Q: Which surface of the target, a Thermus protein containing a pili assembly chaperone N-terminal domain, does this 65-residue minibinder cover?

Target: MLKRGNETMKRPLVALTGLLLTQALAQVDLALSPARLELVLPPGGEVTEVVRMRNGLDREEALSVALRPFALTPQGDVAESPERNLCPHLTATPTAFTVPPRGTAEVRLTLKAPPGAEGTLACLVVFTAGPRPTGLGGLRITASPSLGLAVYLTLRGTERPALRAKVGGEGKALPLLLENPGNVLQRVTGEARVFDGEGKEVARLPIAELPVFPGGYRELALEPEAPLPPGRYRVVLILESAYGRYAAEGVWAVP

Starting binder: MRKDDWIKIKNLDKIVEEALKELKKNKKLRKLKPFSIDALIPFDSQKALVTITVDNGVKVKVVVK

Computed backbone of the complex, before any changes:
Amino acid sequence: MLKRGNETMKRPLVALTGLLLTQALAQVDLALSPARLELVLPPGGEVTEVVRMRNGLDREEALSVALRPFALTPQGDVAESPERNLCPHLTATPTAFTVPPRGTAEVRLTLKAPPGAEGTLACLVVFTAGPRPTGLGGLRITASPSLGLAVYLTLRGTERPALRAKVGGEGKALPLLLENPGNVLQRVTGEARVFDGEGKEVARLPIAELPVFPGGYRELALEPEAPLPPGRYRVVLILESAYGRYAAEGVWAVP
Amino acid sequence: MRKDDWIKIKNLDKIVEEALKELKKNKKLRKLKPFSIDALIPFDSQKALVTITVDNGVKVKVVVK
Repeated sequence: MLKRGNETMKRPLVALTGLLLTQALAQVDLALSPARLELVLPPGGEVTEVVRMRNGLDREEALSVALRPFALTPQGDVAESPERNLCPHLTATPTAFTVPPRGTAEVRLTLKAPPGAEGTLACLVVFTAGPRPTGLGGLRITASPSLGLAVYLTLRGTERPALRAKVGGEGKALPLLLENPGNVLQRVTGEARVFDGEGKEVARLPIAELPVFPGGYRELALEPEAPLPPGRYRVVLILESAYGRYAAEGVWAVP
Repeated sequence: MRKDDWIKIKNLDKIVEEALKELKKNKKLRKLKPFSIDALIPFDSQKALVTITVDNGVKVKVVVK
């Protein structure tokens, strides 16, 4: 749950009008499958994928499709970026459609791998429903819900995978930096193992699966289940991805 | 490879309320021309990307990355 209060209500046009704007019960119930696409094609290859939108409401939903270039920030958030842009090579059909009440609709995504590209390209396919009133008491706010489908395409035969990790530092949480100087998306899992001054393993901090964008990095702070006593700890990090295993070690100073 | 899970969005009120609270904290936003701020907030087992557009209401986008 995030943020922003009532000061944006300077616009009287937020007022509800008519039956279309008065959605007293549910304002949206949409689901999109798959949750993401990670595809591999040779340069010049082509594929068509079907995605499905489900509407849980008893009324029709009208949706539009937009393509947005994106990358992942060091915090793992989606941000617009012109780099490694798959969007010019992706076609969504149709780009406007309706989903029947309690029904499903399909959209076809056609990807054509550009012959001169290397590594992983990405595009966010954004499905947007029209504005509808919200049920915030006294406030007349409209909201336009969207679902974004991350689509990654890796050009087969061009992959230059790489990953560097640094683990350790000061804090109640264990600092971790993952750098991807390679040209492919790295989806990693792993763990950090923590040893005291006598060499005893005293904690194991799992790393849930996460993506590291090519040419980018991720900053993390791993929280132990229970706070460790103040002291210096040796840490050993093990990561795995489709491209191999990666390791790092460092010192963790717990205050 | 296809991630066969579903991206879902349901119940806009709580997401919009939280996004508006964050807008309230930043009074500079009240005097700018139309703009968007993207925020990711926890929403079920996913994160909602909430785009707050000053001129046209709130956009809520959910992404599985």

A: It covers two neighbouring stretches. The binder's opening loop runs along target residues 27 to 38, while its third strand pairs with the target strand from Thr142 to Gly148, its helix resting alongside. All structures and outcomes here are model predictions, and experiments might show something different.

Q: The first candidate has V16E and V62Y. In the binder's helix, Val16 touches target Leu136, while Val62 pairs with target Ser146 and Gly148 and touches Leu147. What is the predicted effect on binding?

A: Unfavourable: binding suffers, so the starting design stays as the reference. No reliable pose emerges. A charge beside leucine or a bulky ring in the paired strand could be responsible.

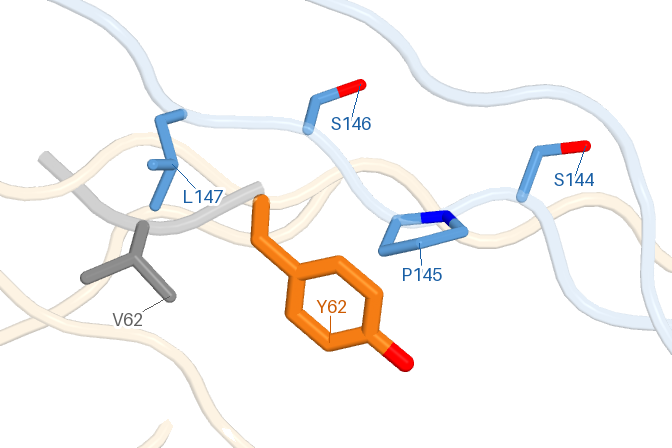
V62Y is overlaid on the earlier pose near target Ser146 and Leu147, with the old side chain gray, the new orange and target residues blue. Dashes in these pictures mark polar contacts in a single prediction; the text goes by what most predictions agree on, which may be fewer bonds.

Q: Binder Ile7, in the loop, touches target Leu32, Ala35 and Leu147, while Phe35, in the binder's first strand, has no lasting contact. Is binding better after I7Y and F35M, or not?

A: Far better, by prediction, and this becomes the reference. Tyr7 keeps those contacts and adds a hydrogen bond to target Gly148's backbone, while Met35 grazes target Ile141 and Thr142. The pose shifts, and the binder's first strand takes over the pairing. Tyrosine plausibly suits a greasy site edged by exposed backbone, but neither change can be credited alone.

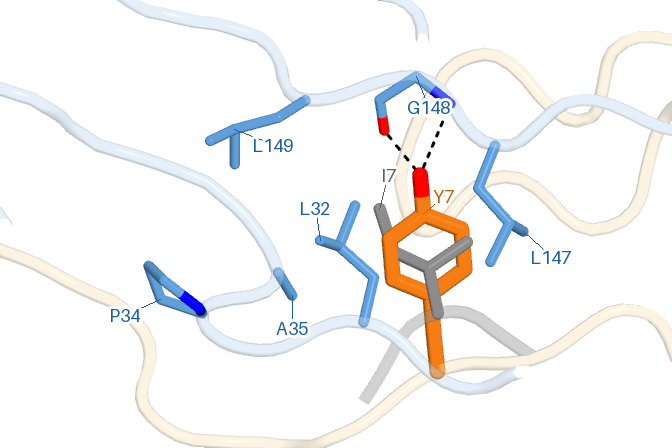
I7Y is shown among target Leu32, Ala35, Leu147 and Gly148.

Q: Next come R2K and I41S. Binder Arg2 touches target Pro34 and Leu37 and forms a salt bridge with Glu49, near Arg52. Binder Ile41 pairs with target Ser146 and Gly148 and touches Leu147. Is predicted binding poorer than the reference's, or not?

A: It is stronger, and both changes carry forward. Lys2 keeps the packing and salt bridge without the close approach to target Arg52, which may ease repulsion. Ser41 preserves isoleucine's contacts, and its share of the gain is unclear.

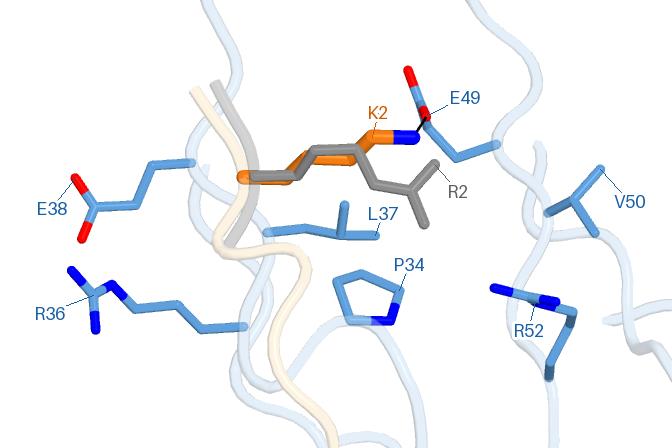
R2K is shown with target Pro34, Leu37, Glu49 and Arg52.

Q: Binder Asp38, in the paired strand, grazes target Ser144. Just beyond it, binder Phe43 nestles against target Phe70, Val78, Leu124 and Ala150. With D38L and F43Y, does the binder become more or less sticky?

A: Much less sticky in the model, so neither is kept. Leu38 meets target Val126 and Ser146, but Tyr43 lies against target Ala35 and Arg36, its backbone bonding to Arg187. Leaving the hydrophobic patch may be costly, though D38L could contribute.

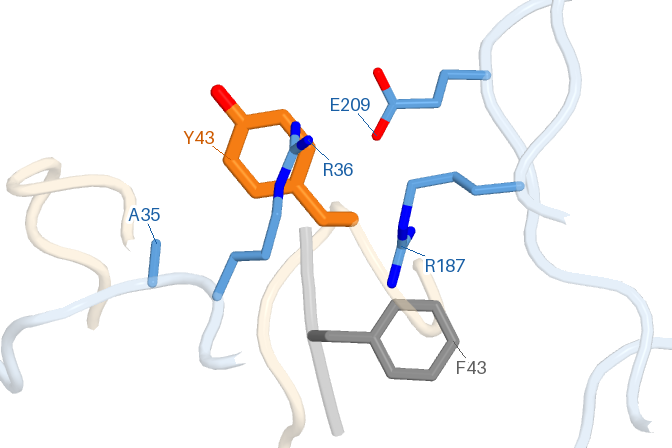
F43Y is shown near target Ala35, Arg36 and Arg187, with the old binder overlaid on the new pose.

Q: In that same binder strand, Ile37 rests on target Ile141 and Ala143, and Leu40 on target Val126, Ser146 and Leu147. How would you characterise I37F with L40N?

A: Very unfavourable: predicted binding suffers greatly, and the reference stands. There is no dependable pose, but phenylalanine may crowd its site, and polar asparagine may replace leucine's packing poorly.

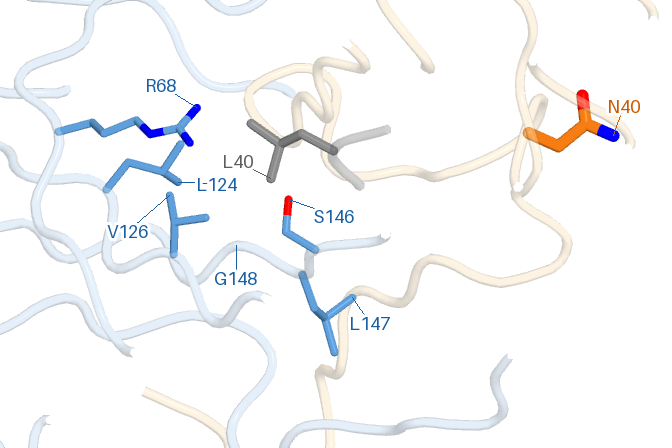
L40N is overlaid on the earlier pose beside target Val126, Ser146 and Leu147.

Q: The binder's loop residue Leu32 has no regular target contact, while its Ala39 makes backbone bonds with target Ser144 and Ser146. Is binding better after L32V and A39K, or not?

A: It is predicted to be far worse, and both are dropped. The pose is uncertain. A long, charged lysine might not fit where alanine allows close strand pairing.

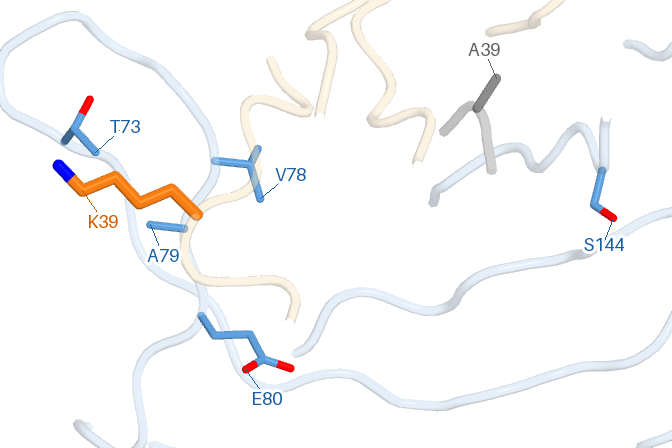
A39K is overlaid on the earlier pose near target Val78, Glu80 and Ser144.

Q: Another candidate combines A39K and L40P, at neighbours that respectively bond to the target strand and lean on target Val126 and Leu147. Does it bind more poorly than the reference, or not?

A: Far more poorly, the prediction says, so the reference holds. No convincing pose appears. Proline lacks a backbone NH and tends to distort strands, which could compound any trouble from lysine.

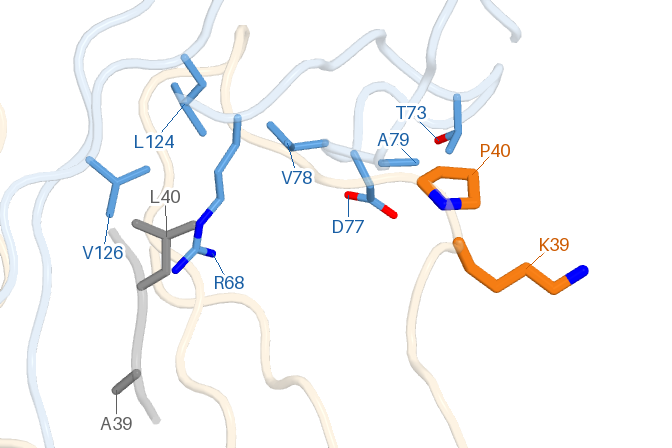
L40P and A39K are overlaid on the earlier pose near target Val78, Leu124 and Val126.

Q: Binder Lys8, in the opening loop, forms a salt bridge with target Asp29. With K8V, plus L40P at the strand position facing target Val126, how does stickiness change?

A: Predicted stickiness falls sharply, and the candidate is set aside without a trustworthy pose. Valine cannot form the salt bridge, and proline again may disrupt the strand.

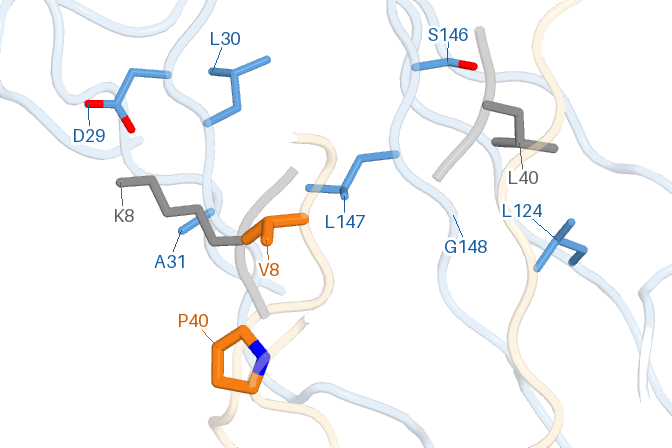
L40P and K8V are overlaid on the earlier pose with target Asp29, Leu124 and Leu147.

Q: The backbone of binder Asp4, in the loop, bonds to target Ser33, and binder Asp38 skims target Ser144. What is the effect of D4N with D38L?

A: Strongly unfavourable for predicted binding, so neither stays. The pose shifts, leaving Asn4 just brushing target Ser33 and Leu38 against target Ser146 and Leu147. Both candidates with Leu38 fare badly despite its added packing, which suggests, without proving, that aspartate helps hold the arrangement.

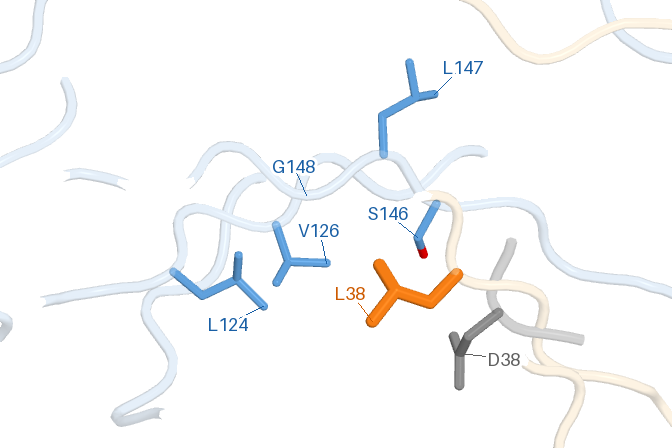
D38L is shown near target Ser146 and Leu147, with the old binder overlaid on the new pose.

Q: Suppose D4N, at that Ser33 contact, comes with L40P, where leucine meets target Val126 and Leu147. Is binding better, or not?

A: Not better: computed binding is far worse, and the reference remains. No pose is reliable. Every pairing with L40P does badly, consistent with strand damage, although proline is never tried alone.

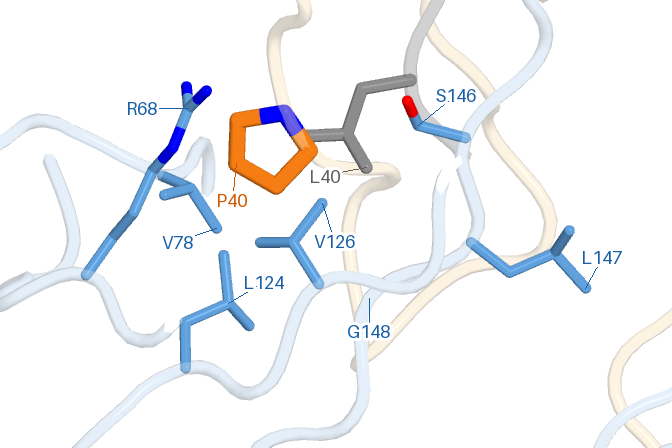
L40P is shown with target Val126, Ser146 and Leu147.

Q: K8V and A39K alter the binder residues that bridge to target Asp29 and pair with target Ser144 and Ser146. Is this variant a weaker or stronger binder than the reference?

A: It is expected to be much weaker and is not kept. With no settled pose, a lost charge pair and crowding at the strand are only plausible explanations.

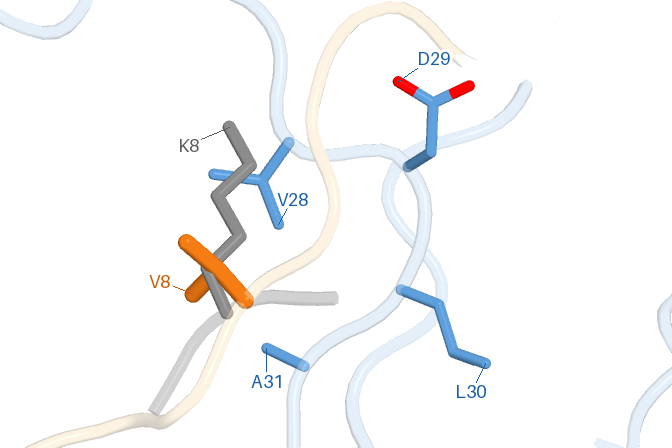
K8V is shown beside target Val28, Asp29, Leu30 and Ala31.

Q: The binder's Pro34, just before its first strand, touches target Ile141. With P34S, and K8V at the Asp29 bridge, is the binder more or less sticky?

A: Far less sticky, as modelled, so the reference is unchanged. The placement is again doubtful. Serine may loosen the approach to the strand, while the missing salt bridge remains a suspect in every K8V candidate.

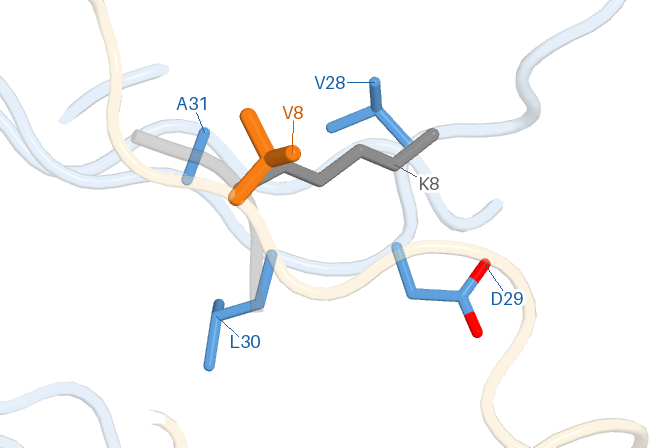
K8V is shown against the target stretch from Val28 to Ala31.

Q: Binder Leu32 makes no consistent contact, and Ser36, in the binder's first strand, lightly touches target Ile141 and Thr142. How would you characterise L32V with S36D?

A: Very unfavourable: predicted binding drops steeply, and both are discarded. No credible pose results, and the sparse original contacts do not explain the loss.

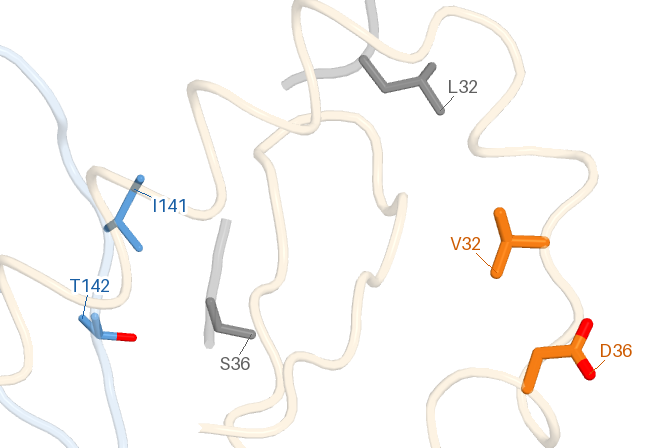
S36D and L32V are overlaid on the earlier pose with target Ile141 and Thr142.

Q: In the binder's loops, Ile9 lies against target residues including Val28, Leu30, Pro145 and Leu147, and Pro42 touches target Val78. Is binding better after I9M and P42N, or not?

A: Not better: predicted binding is about the same, and the reference stays. Met9 keeps most contacts, suggesting that another hydrophobic side chain fits. Asn42 touches target Leu124 and bonds to Gly148's backbone, but binder Phe43 leaves target Phe70, Val78 and Leu124. Gains and losses may cancel.

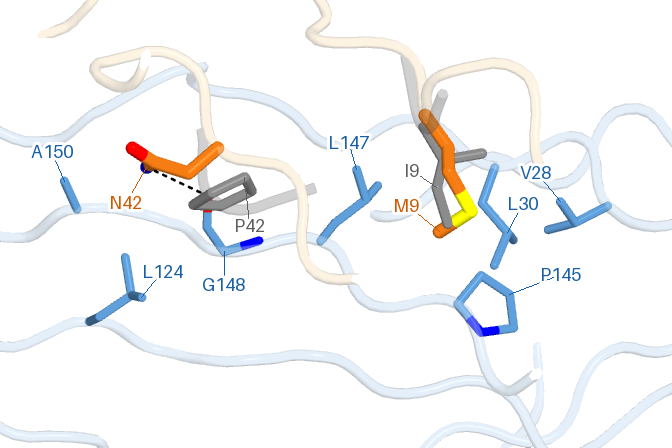
I9M and P42N are shown with target Val28, Leu30, Leu124 and Gly148.

Q: Binder Tyr7 touches target Ala35 and Leu147, and binder Met35 skims target residues 140 to 142. With Y7I and M35L, is binding poorer than the reference's, or not?

A: Poorer, according to the prediction, so neither carries forward. Ile7 touches target Leu32 and Ala35 but misses Leu147, while Leu35 gains a backbone bond to target Thr142. Tyrosine's reach may matter in this pose, although these positions again change together.

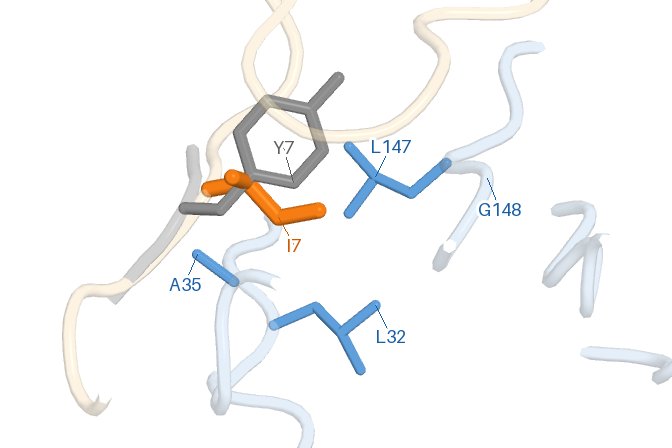
Y7I is shown among target Leu32, Ala35, Leu147 and Gly148.

Q: Binder Trp6, in the loop, spans target residues 31 to 33 and 52 to 54. Binder Ser41 pairs with the target strand and touches its Leu147. What do W6Q and S41H do to stickiness?

A: The binder is predicted to become much less sticky. Gln6 retains packing only with target Ala31, adding a hydrogen bond to Arg54. His41 keeps the backbone pairing but loses target Leu147. Losing tryptophan's broad face is a likely cause, though histidine may contribute.

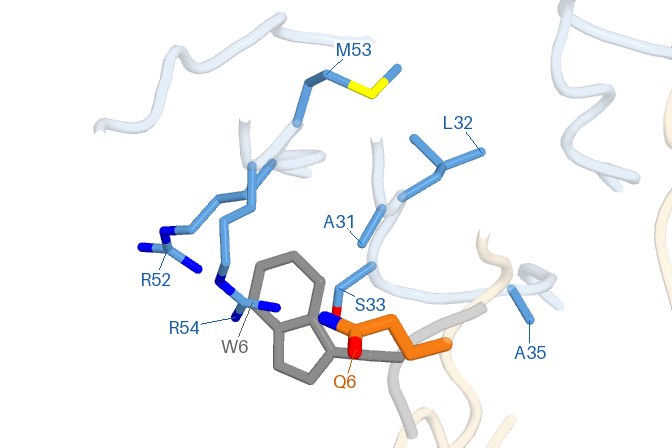
W6Q is shown with target Ala31, Ser33, Arg52 and Arg54.

Q: Which design is best overall?

A: The one carrying R2K, I7Y, F35M and I41S, which has a confidently modelled interface and is predicted to bind far better than the start.

Final binder: MKKDDWYKIKNLDKIVEEALKELKKNKKLRKLKPMSIDALSPFDSQKALVTITVDNGVKVKVVVK

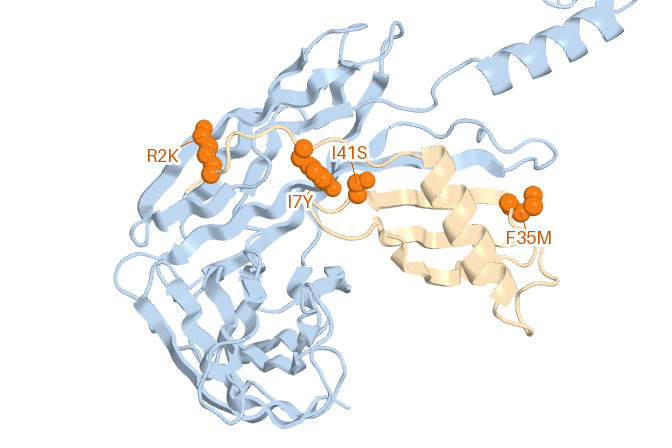
The whole final complex shows the target in pale blue and the binder in pale orange, with side chains that differ from the start as orange spheres.

Q: What does this target want from a binder?

A: The predictions favour backbone pairing along both target stretches, supported by hydrophobic packing. In the binder's opening loop, they favour broad aromatics at Trp6 and Tyr7, a hydrophobic residue at position 9, and lysines at 2 and 8 facing target Glu49 and Asp29. Along the binder's first strand, they favour aliphatic Ile37 and Leu40 and small Ala39 and Ser41, with Met35 before them and Phe43 reaching the target's hydrophobic patch beyond.

They disfavour proline or asparagine at binder position 40, lysine at 39, leucine at 38, valine at 8 and loss of the ring at 6. Because the changes all come in pairs, each preference at a single position remains an inference.